Tuning an antibody against a GIY-YIG domain protein

The starting design is an antibody Fv modelled against a GIY-YIG domain-containing protein from the Patescibacteria group.

Target: MYYVYYLQMANGQIYTGSTADLKKRILDHRRGNVNTTSKYLPVRLLGYEAYDMKSDAQRREKYLKTTEGKRFFRQQYRDILNKYMRV

Starting design: VH: DVQLQESGPSLVKPSQTLSLTCSVTGDLGDVYIESWIRKFPGNRLEYMGFVSKNGTTGYNPSLKSRISITRDTSKNQYYLDLNSVTTEDTATYYCANDDQDYWGQGTLVTVSA VL: DIVLTQSPATLSVTPGNSVSLSCRASQSIFFFLHWYQQKSHESPRLLIKYVDERNSGIPSRFSGSGSGTDFTLSINSVETEDFGMYFCQQHGSMTATFGGGTKLEIK

The two are predicted to dock like this:
């Protein structure tokens, strides 16, 4: 099983990643062991998707990094983003 | 090991600002986040908010208009200010680290006229 | 707001017996569930973090399980020092929520 996951960073930006071990990877982020997110702690898990094939997860991650993918992501997570991104 | 100790007044009048200090000693690490939690009479716990070493804060929505959590990293001190208190803010106040495996001993603050 | 409901409110047990404490979340909190013990006149003590990870120095008779919305703290062979309040906490958002607690008392 392979996962695509989404973290809200303290600067308000969304980090998208993929992993075979979701719990371990999320804890690495929260403990400051991931360079990209360690400067913007705390991080919050917004959600994730599970795929049986790694290639499908990689294709999903690539799509979500496009302008169109980011737009659909914001629609999908609208209520969580509205609740926690109002500064 | 990390040690935390709360300090501040034990009695505050309604409408005043409650101000507490958390003094932290020990090895904090690079990603220290300090939290404030309170326990009401009747054993209910409420998470109040946090401040990171970068100065980033997050507050309980029920307190957001009244709460400020700040820090002085040179003194390893963290501060809670809660404005416009009422008798309903009477509680034992704790500071703790983010994982909450280190807690201060707590300080009882009574709000009364 | 995420509501954590703990049951039972009070649990009476004879030392040596085993118990299970329930925590249910109003929505999925993934694996961001912690368990605390608080004895009278003491600060809370972190027992279990992230559902099933025992904190340093916590006896092996304490264990946690569950996922999503339904979580359990198990205490095998309760000792007299284990009596007190037990709280669950979600710690997945930038602010946390505590359950109302379960009182573990001697039967």
């Amino acid at each position: 099983m392979y996962y695509v996951y989404y973290l809200q960073m303290a600067n308000g930006q969304i980090y998208t990643g993929s992993t075979a071990d979701l719990k371990k990877r999320i804890l690495d982020h929260r403990r400051g062991n991931v360079n990209t997110t360690s400067k913007y702690l705390p991080v919050r898990l917004l959600g994730y998707e599970a795929y049986d094939m790694k290639s499908d997860a990689q294709r999903r991650e690539k799509y979500l990094k496009t302008t169109e993918g980011k737009r659909f992501f914001r629609q999908q997570y609208r209520d969580i983003l509205n609740k926690y991104m109002r500064v | 090991d990390v040690q935390l100790q709360e300090s501040g007044p034990s009695l505050v009048k309604p409408s005043q600002t409650l101000s507490l200090t958390c003094s932290v000693t020990g090895d904090l690490g690079d990603v220290y986040i300090e939290s404030w939690i309170r326990k009401f009479p009747g054993n209910r716990l409420e998470y109040m908010g946090f401040v990171s070493k970068n100065g980033t804060t997050g507050y309980n929505p029920s307190l957001k208009s009244r709460i400020s959590i700040t820090r002085d990293t040179s003194k390893n001190q963290y501060y809670l200010d809660l404005n416009s208190v009422t008798t309903e803010d009477t509680a034992t106040y704790y500071c703790a680290n983010d994982d909450q495996d280190y807690w201060g001993q707590g300080t009882l603050v009574t709000v009364s006229a | 707001d995420i509501v954590l409901t703990q049951s039972p409110a009070t649990l009476s047990v004879t030392p040596g017996n085993s118990v299970s404490l329930s925590c249910r979340a109003s929505q999925s909190i993934f694996f961001f569930l912690h368990w605390y013990q608080q004895k009278s006149h003491e600060s809370p003590r972190l027992l279990i973090k992230y559902v099933d990870e025992r904190n340093s120095g916590i006896p092996s008779r304490f264990s946690g399980s569950g996922s999503g919305t339904d979580f359990t703290l198990s205490i095998n062979s309760v000792e007299t020092e284990d009596f007190g309040m037990y709280f669950c906490q979600q710690h997945g958002s930038m602010t946390a929520t505590f359950g109302g607690g379960t009182k573990l008392e001697i039967k």

Numbering runs sequentially along each chain. Light-chain Phe30, Phe31 and Phe32 cover a target patch spanning helix residues Lys23, Ile26, Leu27 and Arg30 and strand residues Leu45 and Tyr48. Light-chain Asp52 and Glu53 form salt bridges with target Lys23 and Arg31, while the heavy chain meets the target's loops around Ala10 and Pro42. Every structure and binding effect here is computed, not measured.

Each step mutates the template, the best design so far.

1. Q: Heavy-chain Phe50 touches target Pro42, light-chain Phe31 the helix, and light-chain Ser93 target Tyr84. How does heavy-chain F50R with light-chain F31K and S93V fare? A: Far worse, by prediction. No reliable pose emerges, possibly because charges replace rings at hydrophobic contacts.

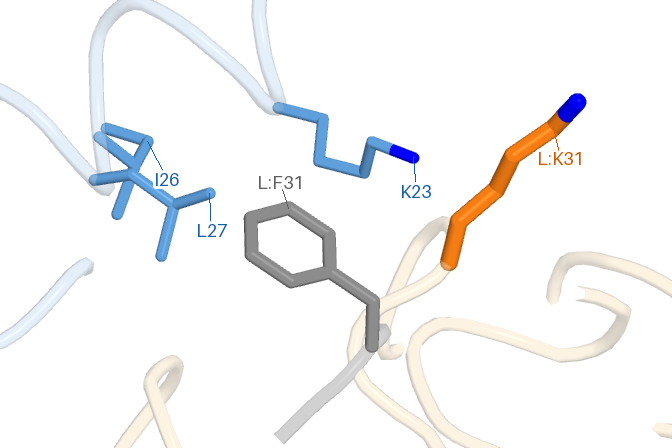
Light-chain F31K, old side chain gray and new orange, with target Lys23, Ile26 and Leu27 in blue. The close-ups each come from a single predicted structure, whose polar contacts are dashed; the text follows the consensus of the predictions, so the two can differ.

2. Q: Heavy-chain Thr56 rests on target Ala10, and light-chain Gly92 grazes target Arg30, Arg44 and Leu45. Do T56L and G92Q affect binding? A: Yes, they strengthen predicted binding and enter the template. The leucine also reaches target Asn11, while the glutamine makes backbone hydrogen bonds with target Arg44 and Leu45. Either could explain the gain.

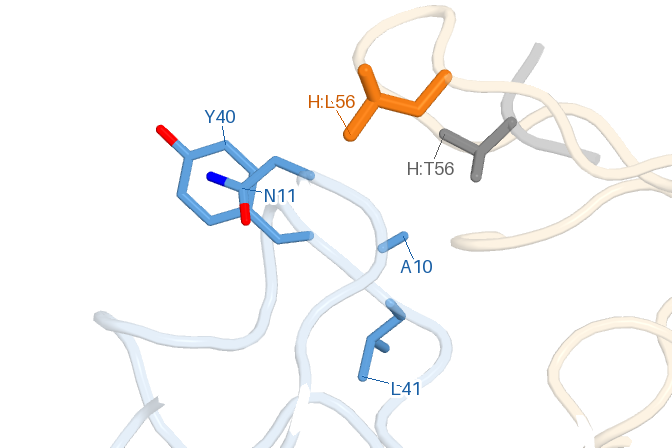
Heavy-chain T56L with target Ala10, Asn11 and Tyr40.

3. Q: Light-chain His91 now only brushes target Arg30. Can H91L be regarded as beneficial? A: Yes, it is predicted to help, and is kept. Leu91 hydrogen-bonds to that arginine through its backbone, so the side chain may act indirectly, by settling the loop.

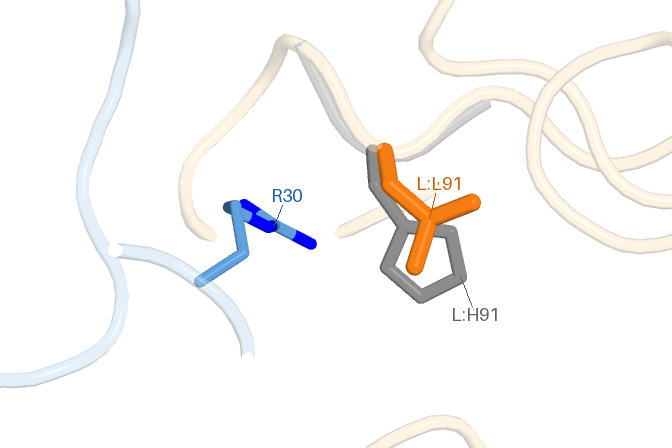
Light-chain H91L with target Arg30.

4. Q: Light-chain Phe32 lies against target Ile26, Arg30 and Leu45. What's the verdict on F32Y? A: Unfavorable: weaker predicted binding. Tyrosine keeps those contacts, and heavy-chain Asp99 even gains a salt bridge to target Arg30. The contacts don't explain the loss, though burying a hydroxyl may be costly.

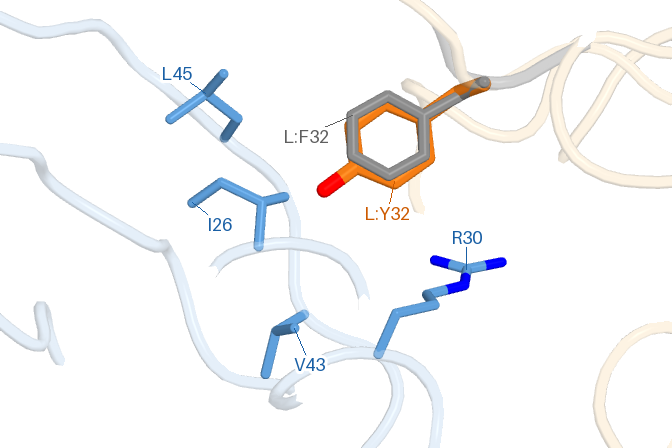
Light-chain F32Y with target Ile26, Arg30 and Leu45.

5. Q: Light-chain Phe30 covers target Leu45 and Tyr48. How does F30I compare with the template? A: It is predicted to fare worse. Isoleucine holds target Leu45 but loses Tyr48, suggesting that the ring's reach matters.

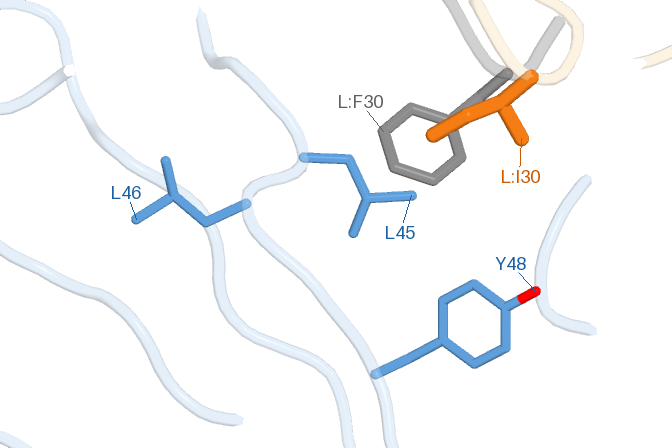
Light-chain F30I with target Leu45 and Tyr48.

6. Q: Light-chain Phe31 sits on the target helix, where light-chain Glu53 and Leu91 engage Arg31 and Arg30. Do F31L, E53R and L91V change anything? A: Yes, they greatly weaken predicted binding, leaving no dependable pose. Lost ring packing and arginine facing arginine are plausible causes.

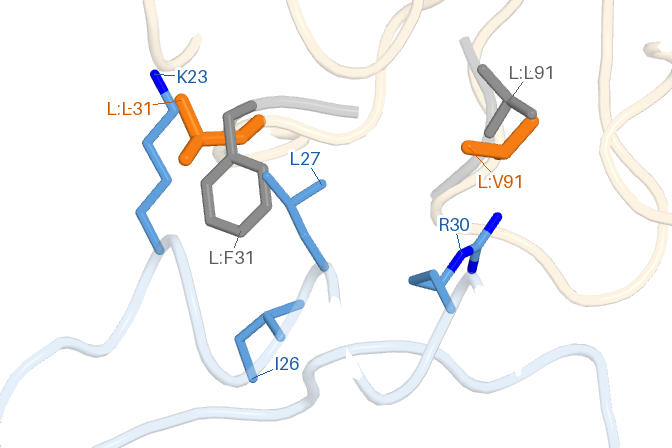
Light-chain F31L and L91V with target Lys23, Ile26, Leu27 and Arg30.

7. Q: Heavy-chain Ser52 scarcely reaches target Leu41. Is S52N beneficial? A: Yes, by prediction, and it joins the template. The longer amide hydrogen-bonds to the backbone of target Lys39 and Leu41, probably anchoring that loop. Light-chain Met94 also picks up target Met9.

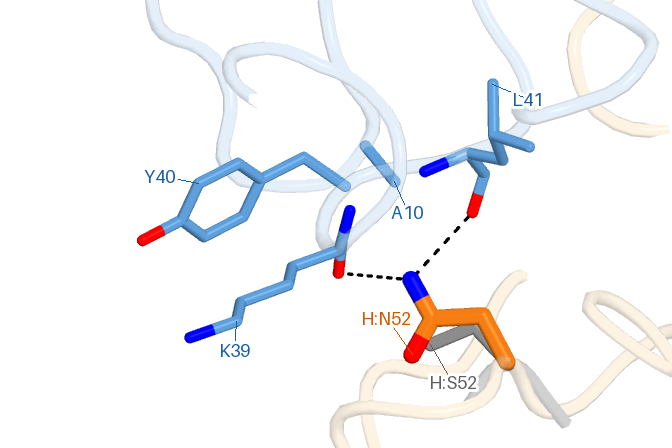
Heavy-chain S52N with target Lys39, Tyr40 and Leu41.

8. Q: Light-chain Phe31 packs against target Lys23, Ile26 and Leu27. What's the verdict on F31D? A: Unfavorable: far weaker predicted binding, with no trustworthy pose. A short carboxylate presumably cannot replace the ring on this hydrophobic surface, even with a lysine nearby.

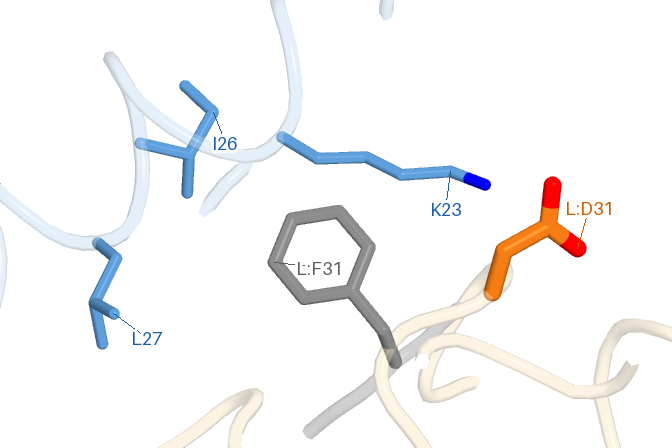
Light-chain F31D with target Lys23, Ile26 and Leu27.

9. Q: Heavy-chain Gly29 makes no lasting contact, while heavy-chain Asn54 touches target Lys39 and Leu56 covers target Ala10, Asn11 and Tyr40. How do G29D, N54K and L56I fare? A: Far worse in the model. The pose shifts, putting the isoleucine on target Gly32 and pulling light-chain Met94 off target Gln8 and Met9. No single mutation can be blamed.

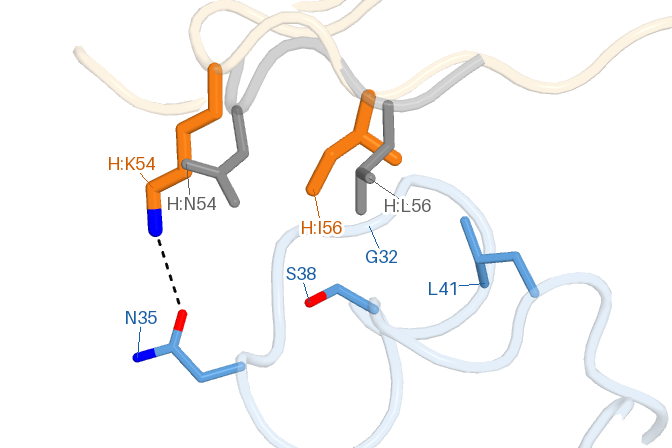
Heavy-chain L56I and N54K with target Gly32 and Asn35, the old binder overlaid on the new pose.

10. Q: Heavy-chain Asp101 has no steady partner on the target. Does D101G do anything to binding? A: Not really, it's predicted to be neutral, and the template stays. Glycine has no partner either, which probably explains why.

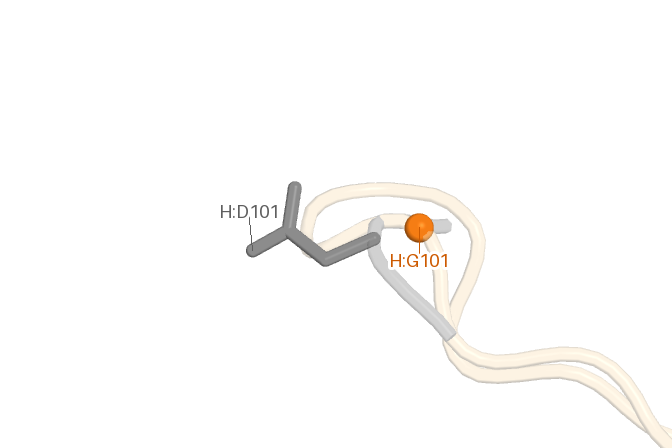
Heavy-chain D101G, with no target residue near enough to draw.

11. Q: Heavy-chain Leu56 lies on the target's loops, heavy-chain Asp99 skims target Arg31, and light-chain Ser93 skims target Arg44. Are L56R, D99E and S93V beneficial? A: No, they are predicted to be severely detrimental. The valine packs against target Arg44, but neither new heavy-chain residue holds a contact. Losing the leucine's packing may loosen the fit.

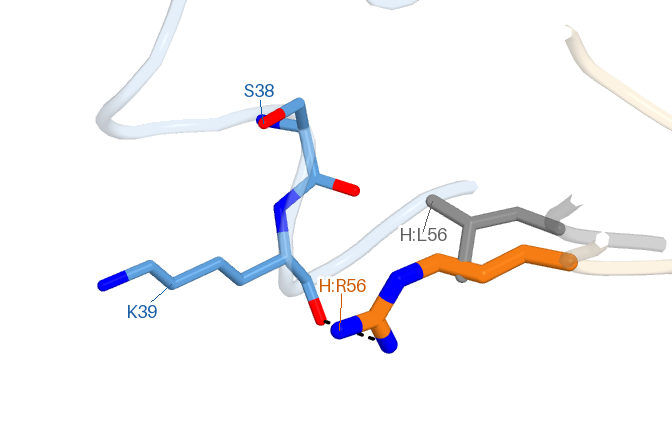
Heavy-chain L56R with target Ser38 and Lys39, the old binder overlaid on the new pose.

12. Q: Light-chain Phe30, Glu53 and Ser93 respectively cover target Leu45 and Tyr48, pair with Arg31, and graze Arg44. What's the verdict on F30Y, E53Q and S93Y? A: Unfavorable: weaker computed binding. Light-chain Tyr93 gains target Tyr84, but the salt bridge becomes a hydrogen bond and light-chain Gln92 loses its bond to target Arg44. These losses may outweigh the gain.

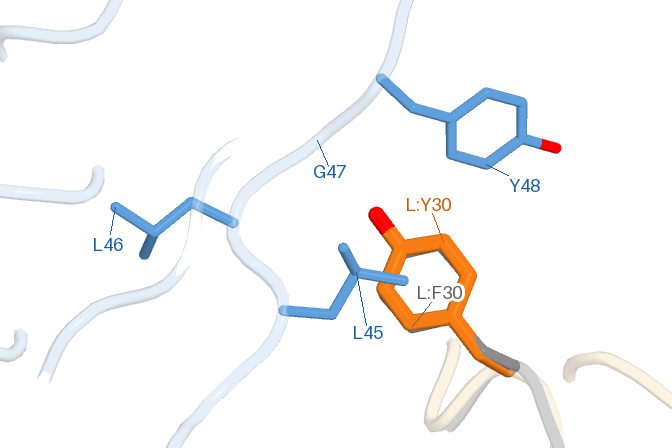
Light-chain F30Y with target Leu45 and Tyr48.

13. Q: Heavy-chain Asp99 brushes target Arg31, and light-chain Phe32 meets target Ile26, Arg30 and Leu45. How do D99N and F32I fare? A: Worse, by prediction. The isoleucine retains only target Arg30, and the asparagine has no steady contact. Either isoleucine's branched shape or the lost negative charge could be responsible.

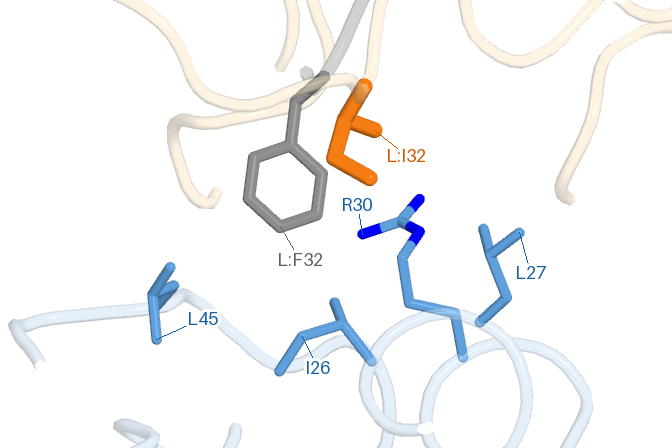
Light-chain F32I with target Ile26, Arg30 and Leu45.

14. Q: Heavy-chain Phe50 touches target Pro42, while light-chain Phe31 and Tyr50 line the helix. Does heavy-chain F50M with light-chain F31L and Y50E alter binding? A: Yes, it sharply weakens predicted binding. The methionine keeps target Pro42, but the leucine holds only Lys23, and the glutamate loses Lys23 and Arg30 while pairing with Arg31. Reduced aromatic cover on the helix is a likely cause.

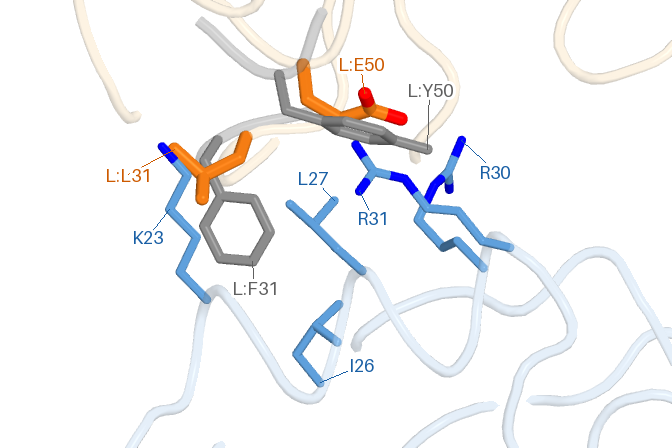
Light-chain Y50E and F31L with target Lys23, Leu27, Arg30 and Arg31.

15. Q: Heavy-chain Ile33 touches target Leu41 and Pro42, heavy-chain Asn54 target Lys39, and light-chain Met94 target Gln8 to Ala10 and Pro42 to Arg44. Are I33Y, N54A and M94F beneficial? A: Yes, by prediction, and all are kept. The tyrosine hydrogen-bonds to target Arg30, the alanine adds target Tyr40, and the phenylalanine may fill methionine's site more snugly. Their contributions are not separated here.

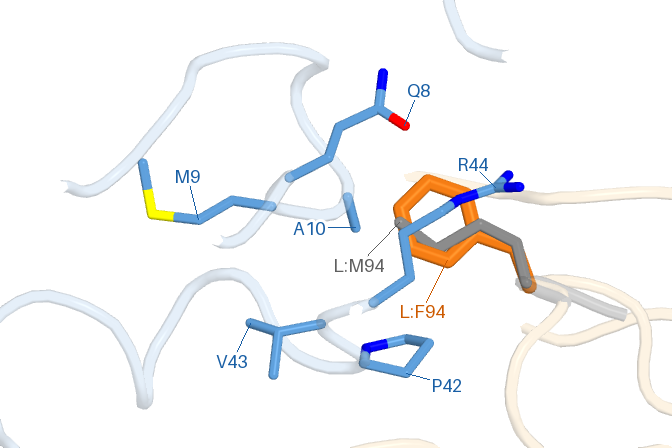
Light-chain M94F with target Gln8 to Ala10 and Pro42 to Arg44.

16. Q: Light-chain Phe32 still contacts target Ile26, Arg30 and Leu45. What's the verdict on F32L? A: Indifferent: no real predicted change, so phenylalanine stays. Leucine retains only target Arg30, and heavy-chain Tyr33 loses its hydrogen bond. The ring appears dispensable in this template.

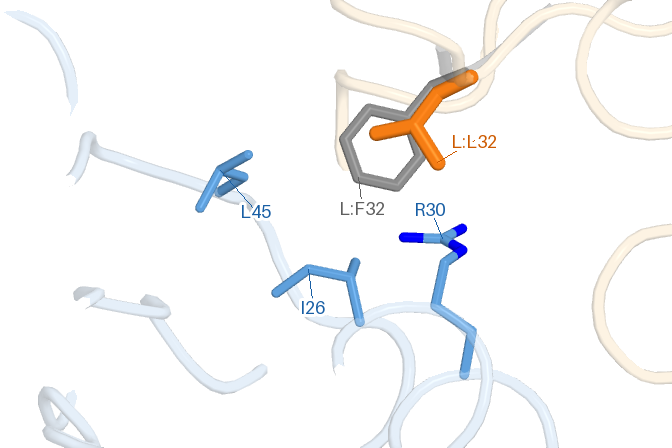
Light-chain F32L with target Ile26, Arg30 and Leu45.

17. Q: Heavy-chain Tyr33 bonds to target Arg30 and covers Leu41 and Pro42. How does Y33V fare? A: About equally in the model, and tyrosine stays. Valine touches only target Leu41, suggesting that the hydrogen bond adds little.

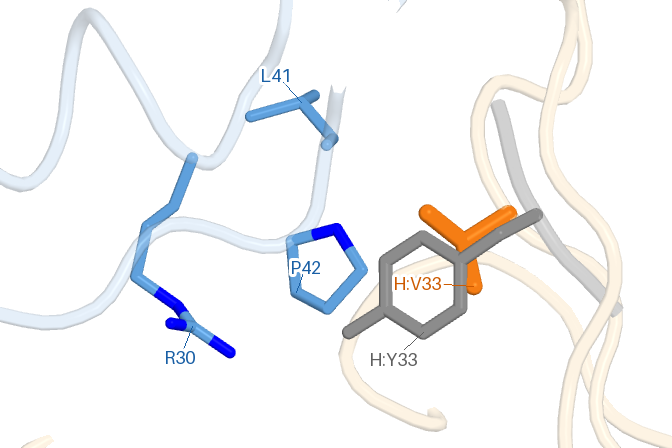
Heavy-chain Y33V with target Arg30, Leu41 and Pro42.

18. Q: Heavy-chain Tyr32, Tyr33 and Ala54 together touch target Arg30, Gly32 and Ser38 to Pro42. Do Y32A, Y33T and A54K affect binding? A: Yes, they weaken predicted binding. The alanine merely grazes target Leu41, the threonine holds only that residue, and the lysine keeps target Lys39 and Tyr40. Losing heavy-chain Tyr32's packing is one possible cause.

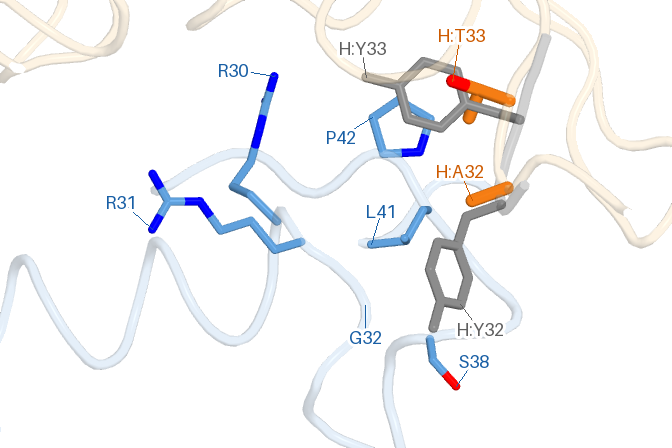
Heavy-chain Y32A and Y33T with target Arg30, Gly32, Ser38 and Leu41.

The best design is the template from step 15, predicted to be far better than the start. It carries heavy-chain I33Y, S52N, N54A and T56L, and light-chain H91L, G92Q and M94F.

Final design: VH: DVQLQESGPSLVKPSQTLSLTCSVTGDLGDVYYESWIRKFPGNRLEYMGFVNKAGLTGYNPSLKSRISITRDTSKNQYYLDLNSVTTEDTATYYCANDDQDYWGQGTLVTVSA VL: DIVLTQSPATLSVTPGNSVSLSCRASQSIFFFLHWYQQKSHESPRLLIKYVDERNSGIPSRFSGSGSGTDFTLSINSVETEDFGMYFCQQLQSFTATFGGGTKLEIK

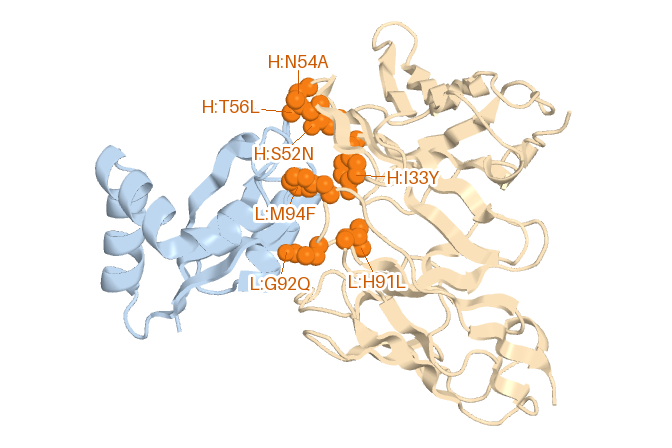
The final complex, target pale blue and binder pale orange, with side chains changed from the start as orange spheres.

The predictions favor aromatic cover on the target's helix and neighboring strand, especially light-chain Phe31 and Phe30. Light-chain position 32 accepts phenylalanine or leucine but does worse with tyrosine. The favored designs also keep light-chain Tyr50 on the helix, with acidic light-chain Asp52 and Glu53 facing target Lys23 and Arg31, though none is tested alone.

Heavy-chain Asn52, whose amide reaches the target's loop backbone, and light-chain Leu91 each help individually. Hydrophobic heavy-chain Leu56 and light-chain Phe94, small heavy-chain Ala54 and hydrogen-bonding light-chain Gln92 are favored within combinations, while heavy-chain position 33 takes tyrosine or valine. The predictions argue against charge at light-chain position 31 and, less certainly, against positive residues at heavy-chain 54 and 56 or light-chain 53.